# Reading a nanobody interface, swap by swap

The target is the UPF0225 protein ASE96_18400, possibly just one domain of it, and the binder is a nanobody. All structures and outcomes here are computed rather than measured.

Target sequence: MVTPPAAASTGAHDQPERSRFRGNCPCLSGEQYGDCCGRFHSGEAEASTAEQLMRSRYSAFVMLDAEYLLRTWHPETRPVALDLDPDMQWRRLDIIATTRGGPLDTEGTVEFKAHFRHDGERGVHHETSRFLRVDRRWYYLA

Starting nanobody: QVQLQESGGGLVQAGGSLRLSCAASGSSYSFPYMGWYRQAPGKQREFVAISIGLLLIYAGSVKGRFTISRDNAKNTVYLQMNSLEPEDTAVYYCNVRRGSPEYWGQGTQVTVSA

A model of the two together, with the target as the first chain:
Amino acid sequence: MVTPPAAASTGAHDQPERSRFRGNCPCLSGEQYGDCCGRFHSGEAEASTAEQLMRSRYSAFVMLDAEYLLRTWHPETRPVALDLDPDMQWRRLDIIATTRGGPLDTEGTVEFKAHFRHDGERGVHHETSRFLRVDRRWYYLA
Amino acid sequence: QVQLQESGGGLVQAGGSLRLSCAASGSSYSFPYMGWYRQAPGKQREFVAISIGLLLIYAGSVKGRFTISRDNAKNTVYLQMNSLEPEDTAVYYCNVRRGSPEYWGQGTQVTVSA
């Protein structure tokens, strides 16, 4: 099996400091980041549904928060290392559908479209992601 | 049995573009890992691009020219290849996996003429 190389990233990437960010949450909930996904990124709160986790992970891709992505990634599928591409411009998240994934469920799915621009190309990443809840915490599985 | 069908390869002039597709069948679920590898004659298979959910990773030699994307409704991964160079000539393989078992396509030839 050929494994993709983990690209090392320098500290040259501009990431907004989460505690100082004052803009609307990237997940487009309509709330400010600190009142929305920022609570999950800081560890102040845990996502209680699969959809909340999906939105928080999308926001983490926007904010280049590799630590949050890794700690919410199920161990069976977690990559060894994670180097986020700052040239990836995530523009919009549309949640299309969910199955299960509520506060009392142990699994769920979220179908979404994530719109992006990358190197002058526009695209849509259309995916149905699976989530599992283990010890009362939701994890991205696949 | 999971089966992968690549398409979109062919002959193109340097500077041109191609779009590869790989449709997965025989599975009732999506794959968290979908990607592209390539092998030129006499060389080892090398990584090109992979999608791990929203994590999109590219080999340095193709970054800025290639874009990976996927379409869940078609269980399909794409590779848009722009500004192609003769060095991109290779057989391109689709690779998908869920956990440990992985699956490979049979490959599609891409030939970039000077």

Numbering runs sequentially along each chain, not by an antibody scheme.

The starting design sets its CDR2 loop against a largely aromatic surface. Binder Leu54 lies among target Tyr58, Phe61, Trp90, Phe112 and His125, while binder Ile52 rests on target Trp73. The framework's Arg70 and Asn72 form backbone hydrogen bonds with the target strand at His126, and CDR1 and CDR3 add further contacts. Each trial alters the nanobody and is compared with the working design, the best so far.

## 1. What do G53S and L54M do together?

They bring a large predicted gain and become part of the working design. In CDR2, Gly53 made a backbone hydrogen bond to target His125; serine instead sits against target Trp73 and Tyr140. Met54 keeps leucine's contacts with target Tyr58, Phe61, Trp90 and Phe112, trading His125 for Ala114.

A flexible, unbranched methionine may fit this aromatic pocket well, but neither swap can take sole credit. The pose also shifts, adding a hydrogen bond from binder Ser30 to target Arg130 and a salt bridge from binder Lys63 to target Asp119.

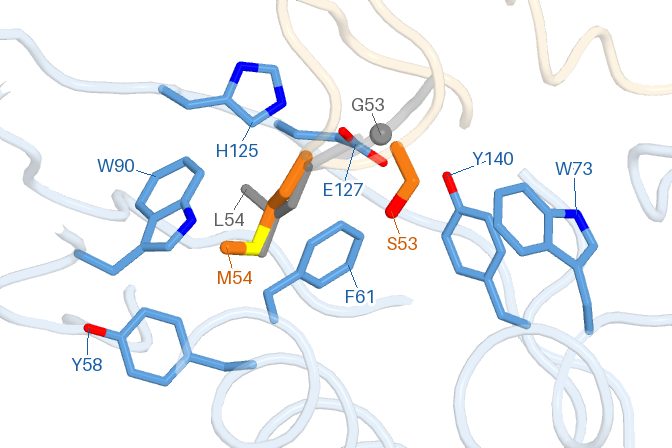
G53S and L54M near target Tyr58, Phe61, Trp73 and Trp90, with old side chains gray, new ones orange and target residues blue. Here and below, any dashes link polar atoms that lie close in one sampled model; the description keeps to bonds found in a majority of the models.

## 2. How does the design respond to Y33I with L56T?

Predicted binding is much weaker, and no reliable pose emerges. In the working design, CDR1's Tyr33 rests on target Pro79, and CDR2's Leu56 on target Phe116 and His125. Both replacements are smaller and may cover these surfaces poorly, though their effects cannot be separated.

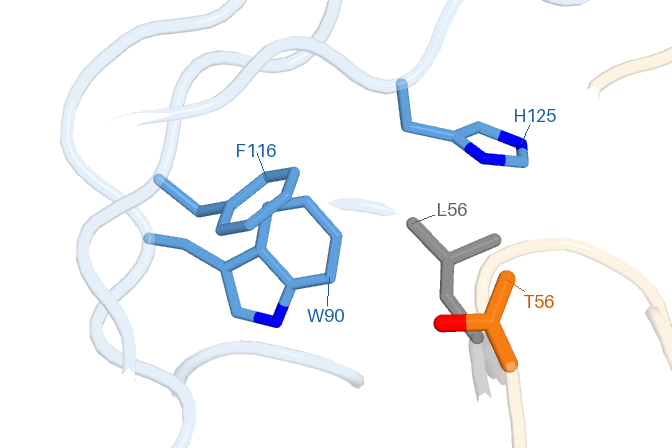
L56T beside target Trp90, Phe116 and His125.

## 3. What happens with M54F?

The modelled interaction gets far weaker, leaving no dependable pose, so Met54 stays. Phenylalanine might seem a natural partner for target Tyr58, Phe61 and Trp90, but its rigid ring probably cannot follow the space that methionine bends into.

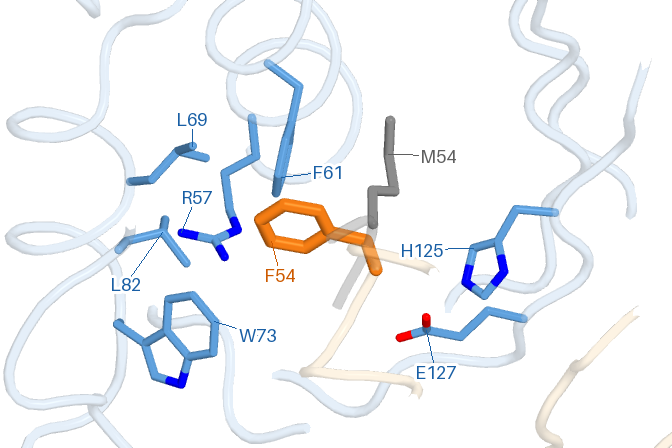
M54F laid onto the working design's pose, near target Arg57, Phe61, Trp73 and His125.

## 4. What does R98K change?

Predicted affinity increases, and the working design takes up Lys98. At this CDR3 position, arginine formed a salt bridge with target Glu76, hydrogen-bonded to its backbone and touched Thr77. Lysine gives up the backbone bond but keeps the salt bridge and lies against both residues.

Elsewhere, binder Ser53 reaches target Phe61, and binder Arg70 gains a salt bridge to target Glu127 and a hydrogen bond to Tyr140. The slimmer positive group may let the wider interface settle.

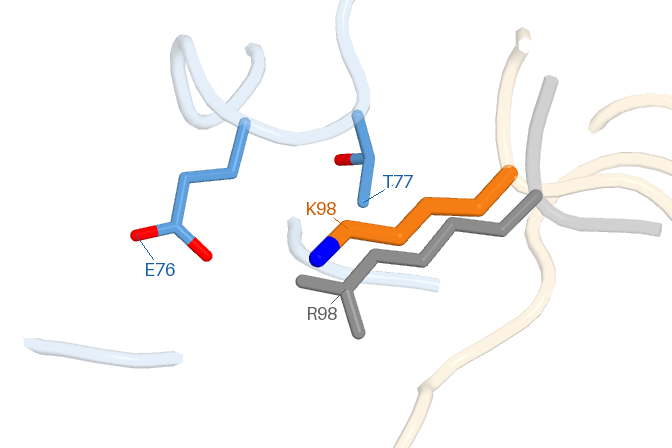
R98K beside target Glu76 and Thr77.

## 5. Where do F31M and P32Y lead?

They lead to a large predicted loss and are dropped. In CDR1, Phe31 only grazed target Ala142, and methionine finds no lasting partner. Tyr32 keeps proline's contacts with target Thr77 and Ala142, adding hydrogen bonds to Trp73 and the Thr77 backbone. Yet the pose moves, and binder Ser30 loses target Arg130 and Leu141. New local bonds need not improve the whole interface.

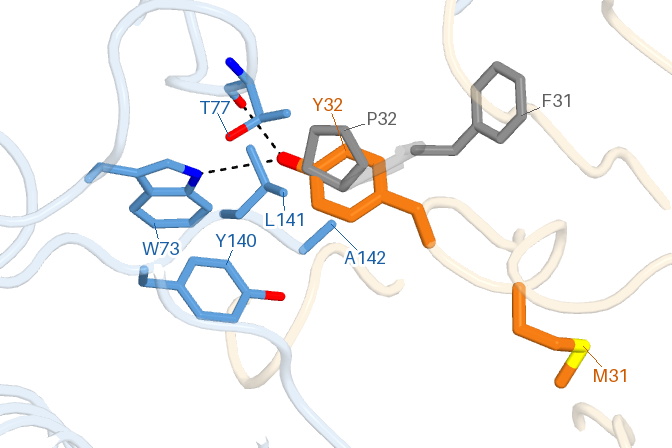
F31M and P32Y near target Trp73, Thr77 and Ala142.

## 6. What is the effect of S30V?

Predicted binding is about the same, and the working design keeps serine. Valine cannot make serine's hydrogen bond to target Arg130, but it holds on to Leu141 and adds Ala142. Nonpolar contact may offset the lost bond, even as binder Arg70 loses its links to target Glu127 and Tyr140.

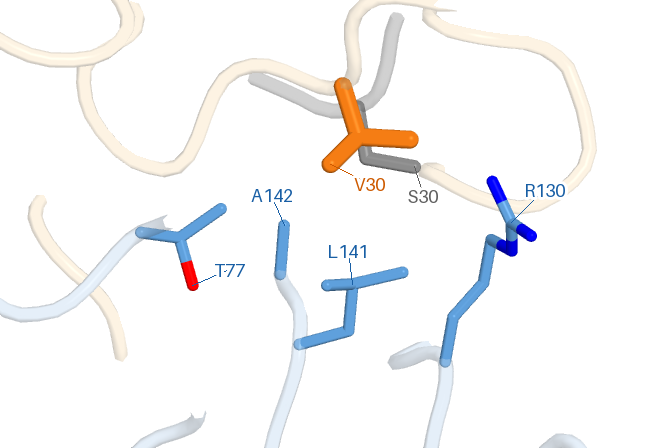
S30V among target Arg130, Leu141 and Ala142.

## 7. How does L56F fare?

This variant is predicted to bind much worse, has no trustworthy pose and is set aside. Leu56 lies against target Phe116 and His125. Phenylalanine is also hydrophobic, so the difficulty is probably its larger, flatter shape.

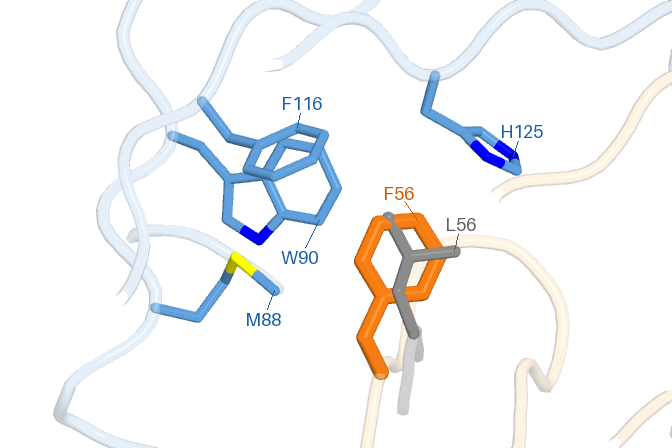
L56F near target Met88, Trp90, Phe116 and His125.

## 8. What follows from M54V?

Predicted affinity decreases sharply, with no credible pose, and methionine remains. Valine is short and branches close to the backbone, so it probably cannot span the pocket from target Tyr58 to Ala114. Together with M54F, this suggests that the site needs both reach and flexibility.

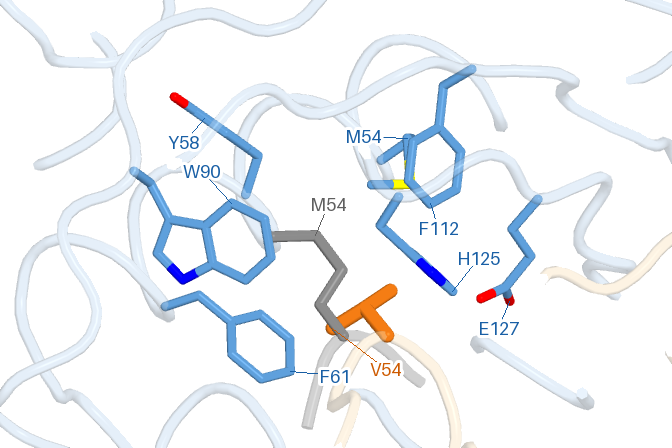
M54V laid onto the working design's pose, near target Tyr58, Phe61, Trp90 and Phe112.

## 9. What about M54Y with L55V?

The pair gives a large predicted loss and no settled pose, so neither is kept. Tyrosine brings another rigid ring to Met54's aromatic pocket, this time with a polar hydroxyl. Valine shortens Leu55, which only brushed target Phe61, Leu82 and Asp83. The M54F result makes tyrosine a plausible cause, but valine may contribute.

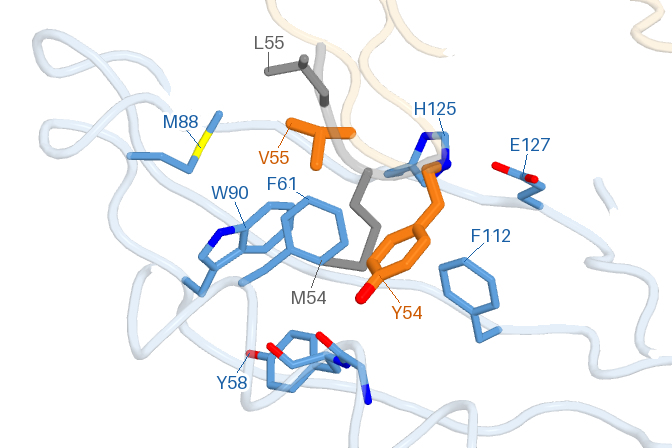
M54Y and L55V near target Tyr58, Phe61, Trp90 and Phe112.

## 10. How do I52F and L55F play out?

The modelled interaction gets much weaker, and the working design is unchanged. Ile52 rested on target Trp73, while Leu55 lightly touched target Phe61, Leu82 and Asp83. The added rings may crowd CDR2, but the variant cannot be placed reliably, and neither swap is tested alone.

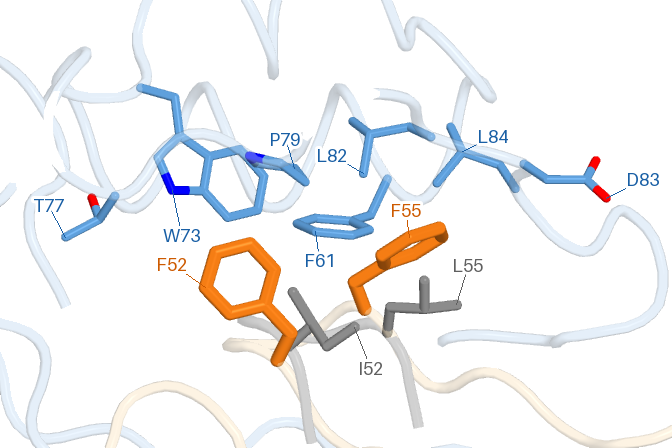
I52F and L55F near target Phe61, Trp73 and Leu82.

## 11. What does S30N do?

Predicted binding is weaker, so Ser30 stays. Asparagine preserves the hydrogen bond to target Arg130 but touches Ala142 instead of Leu141. Binder Arg70 loses target Glu127 and Tyr140, as it did with S30V at no net cost. Leu141, which serine and valine both touch, may make the difference, though the contacts do not settle this.

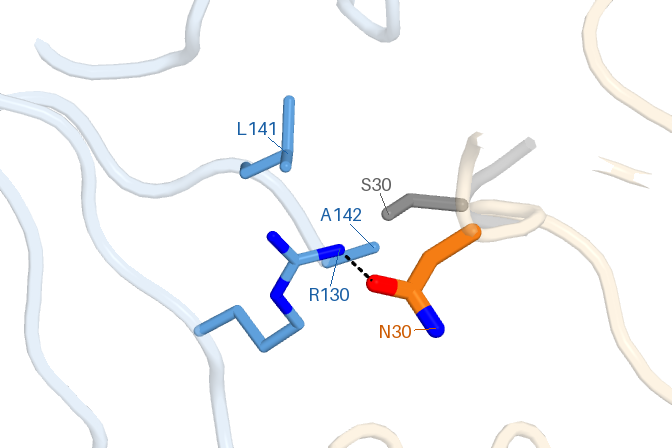
S30N among target Arg130, Leu141 and Ala142.

## 12. What comes of Y33I with L56Y?

The design is predicted to bind far worse, and both swaps are discarded. Ile33 has no steady contact to replace tyrosine's hold on target Pro79. Tyr56 hydrogen-bonds to target His125 and reaches Met88, but leaves Phe116. The pose shifts, separating binder Ser30 from target Arg130 and Leu141. Either the smaller residue at 33 or the ring at 56 could be responsible.

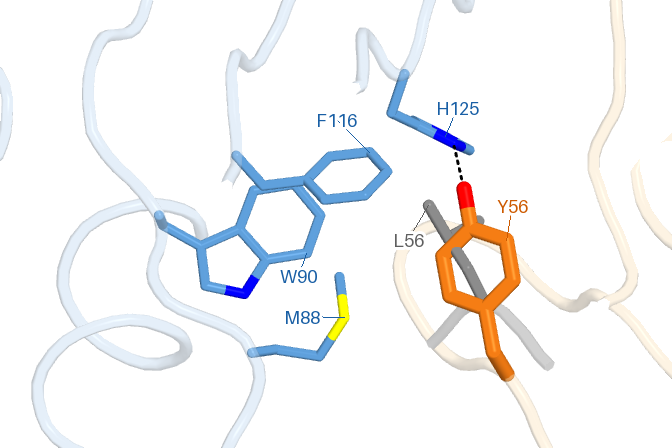
L56Y near target Met88, Trp90, Phe116 and His125.

## 13. How do L56F and K98R work out?

Predicted affinity decreases steeply, so Leu56 and Lys98 remain. Phe56 adds target Met88 and Trp90 to leucine's partners, Phe116 and His125, while the restored Arg98 only skims target Glu76 and Thr77, without lysine's salt bridge. Each choice has already done worse separately, and the ring's extra contacts bring no rescue.

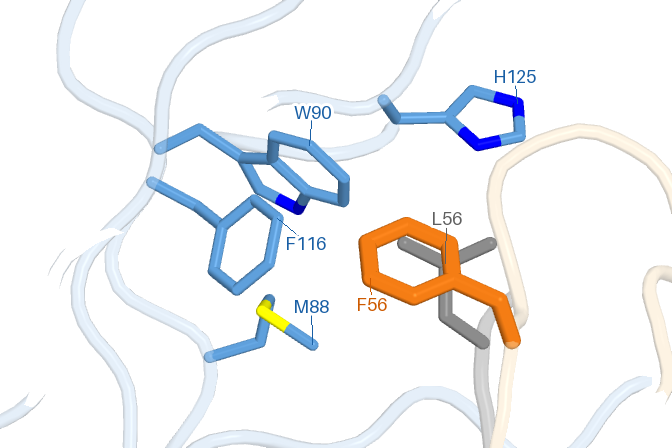
L56F against target Met88, Trp90, Phe116 and His125.

## 14. What is the result of L55P?

It is a large predicted loss with no convincing pose, and leucine is retained. Leu55 makes only glancing contact with target Phe61, Leu82 and Asp83, but its backbone adjoins Met54. Proline restricts backbone angles and removes an amide hydrogen, so it may distort the loop that presents Met54 and Leu56.

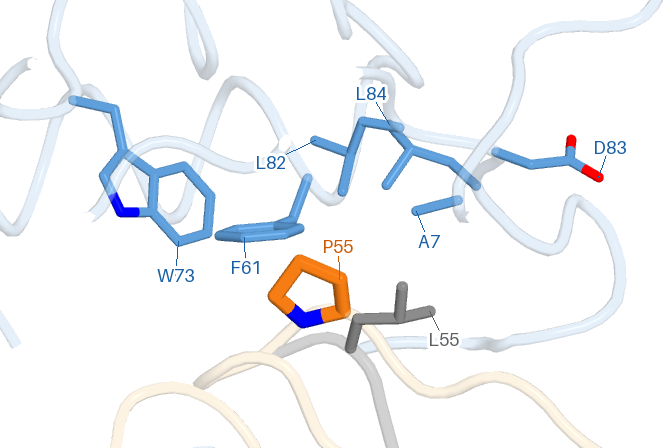
L55P near target Phe61, Leu82, Asp83 and Leu84.

## 15. What happens when L55I joins L56F?

Predicted binding is far weaker, and the pair is not adopted. Ile55 sits more firmly than leucine against target Phe61 and Leu82 and reaches Leu84. Phe56 touches target Met88, Trp90 and His125 but leaves Phe116, and binder Arg70 loses its salt bridge to target Glu127. Since L56F alone causes a large predicted loss, isoleucine's own effect remains unknown.

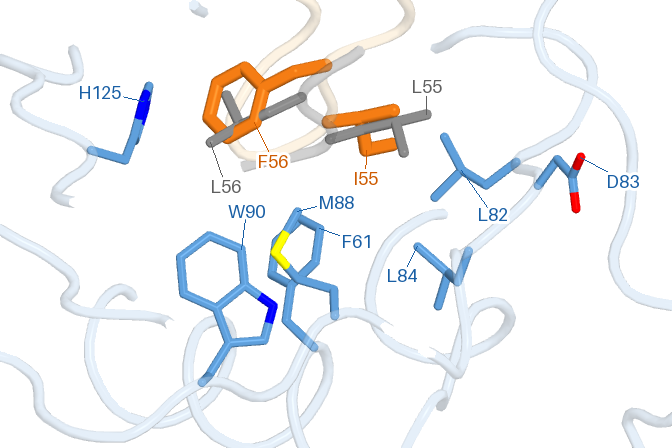
L55I and L56F near target Phe61, Leu82, Met88 and Trp90.

## 16. What does P32Y do on its own?

The modelled interaction gets much weaker, so proline stays. Tyrosine again hydrogen-bonds to target Trp73 and the Thr77 backbone, and adds Tyr140 to proline's contacts with Thr77 and Ala142. As the pose shifts, binder Ser30 loses target Arg130 and Leu141, and binder Ile52 leaves Trp73. This swap could account for trial 5 by itself, perhaps because its bulk displaces the nanobody.

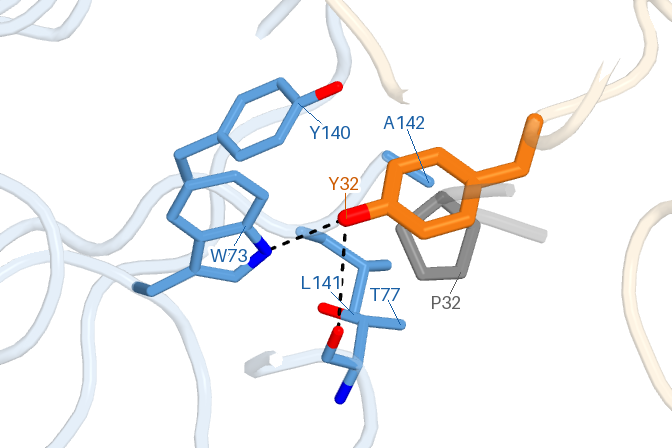
P32Y among target Trp73, Thr77, Tyr140 and Ala142.

## 17. Where does L56R take the design?

Predicted affinity decreases greatly, no reliable pose is found, and the swap is dropped. Arginine puts a long, charged side chain where leucine meets target Phe116 and His125. Like phenylalanine it may be too large, and its charge would be costly to bury there.

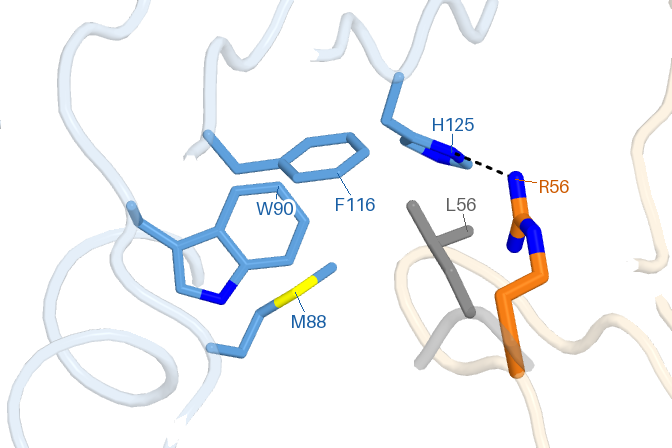
L56R near target Met88, Trp90, Phe116 and His125.

## 18. How do F31R and P32L behave?

Together they are predicted to bind much worse, and neither is carried forward. Arg31 makes no lasting contact where phenylalanine grazed target Ala142. Leu32 keeps target Thr77 and Ala142 and adds Tyr140, but the pose moves and binder Ser30 again loses target Arg130 and Leu141. The likeness to P32Y suggests that compact, rigid proline helps seat CDR1, although F31R may share the blame.

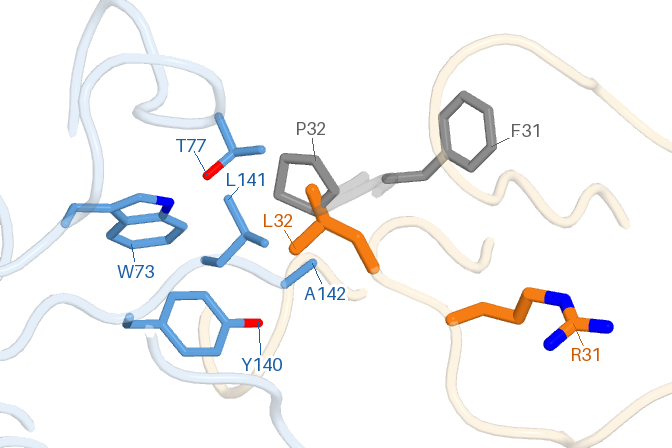
F31R and P32L near target Thr77, Tyr140 and Ala142.

## What does this target want from a binder?

The best design overall comes from trial 4 and carries G53S, L54M and R98K. It is predicted to bind far better than the start, with a confidently modelled interface.

Final nanobody: QVQLQESGGGLVQAGGSLRLSCAASGSSYSFPYMGWYRQAPGKQREFVAISISMLLIYAGSVKGRFTISRDNAKNTVYLQMNSLEPEDTAVYYCNVRKGSPEYWGQGTQVTVSA

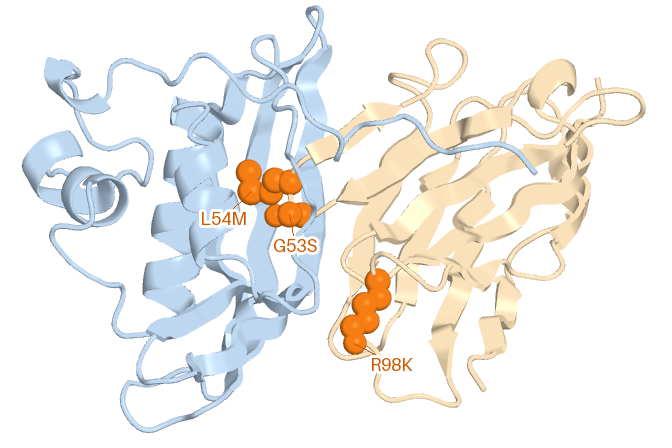
The final complex, with the target pale blue, the binder pale orange and side chains that differ from the start as orange spheres.

The predictions favor a CDR2 built on nonaromatic side chains of the right shape. Binder Met54 reaches among target Tyr58, Phe61, Trp90, Phe112 and Ala114, with a small Ser53 beside it. Ile52 covers target Trp73, and Leu56 suits target Phe116 and His125.

Around this core, they favor lysine at binder position 98, facing target Glu76, and proline at 32, against target Thr77 and Ala142. Position 30 accepts serine or valine more readily than asparagine. The framework contributes too, with Lys63 pairing with target Asp119, and Arg70 and Asn72 bonding to the target backbone from His126 to Thr128, though no swap tests these.

The predictions argue against rings or valine at 54, rings or arginine at 56, proline at 55 and bulk at 32. Above all, they favor swaps that suit the whole interface, since several larger side chains gain neighbors while predicted binding gets weaker.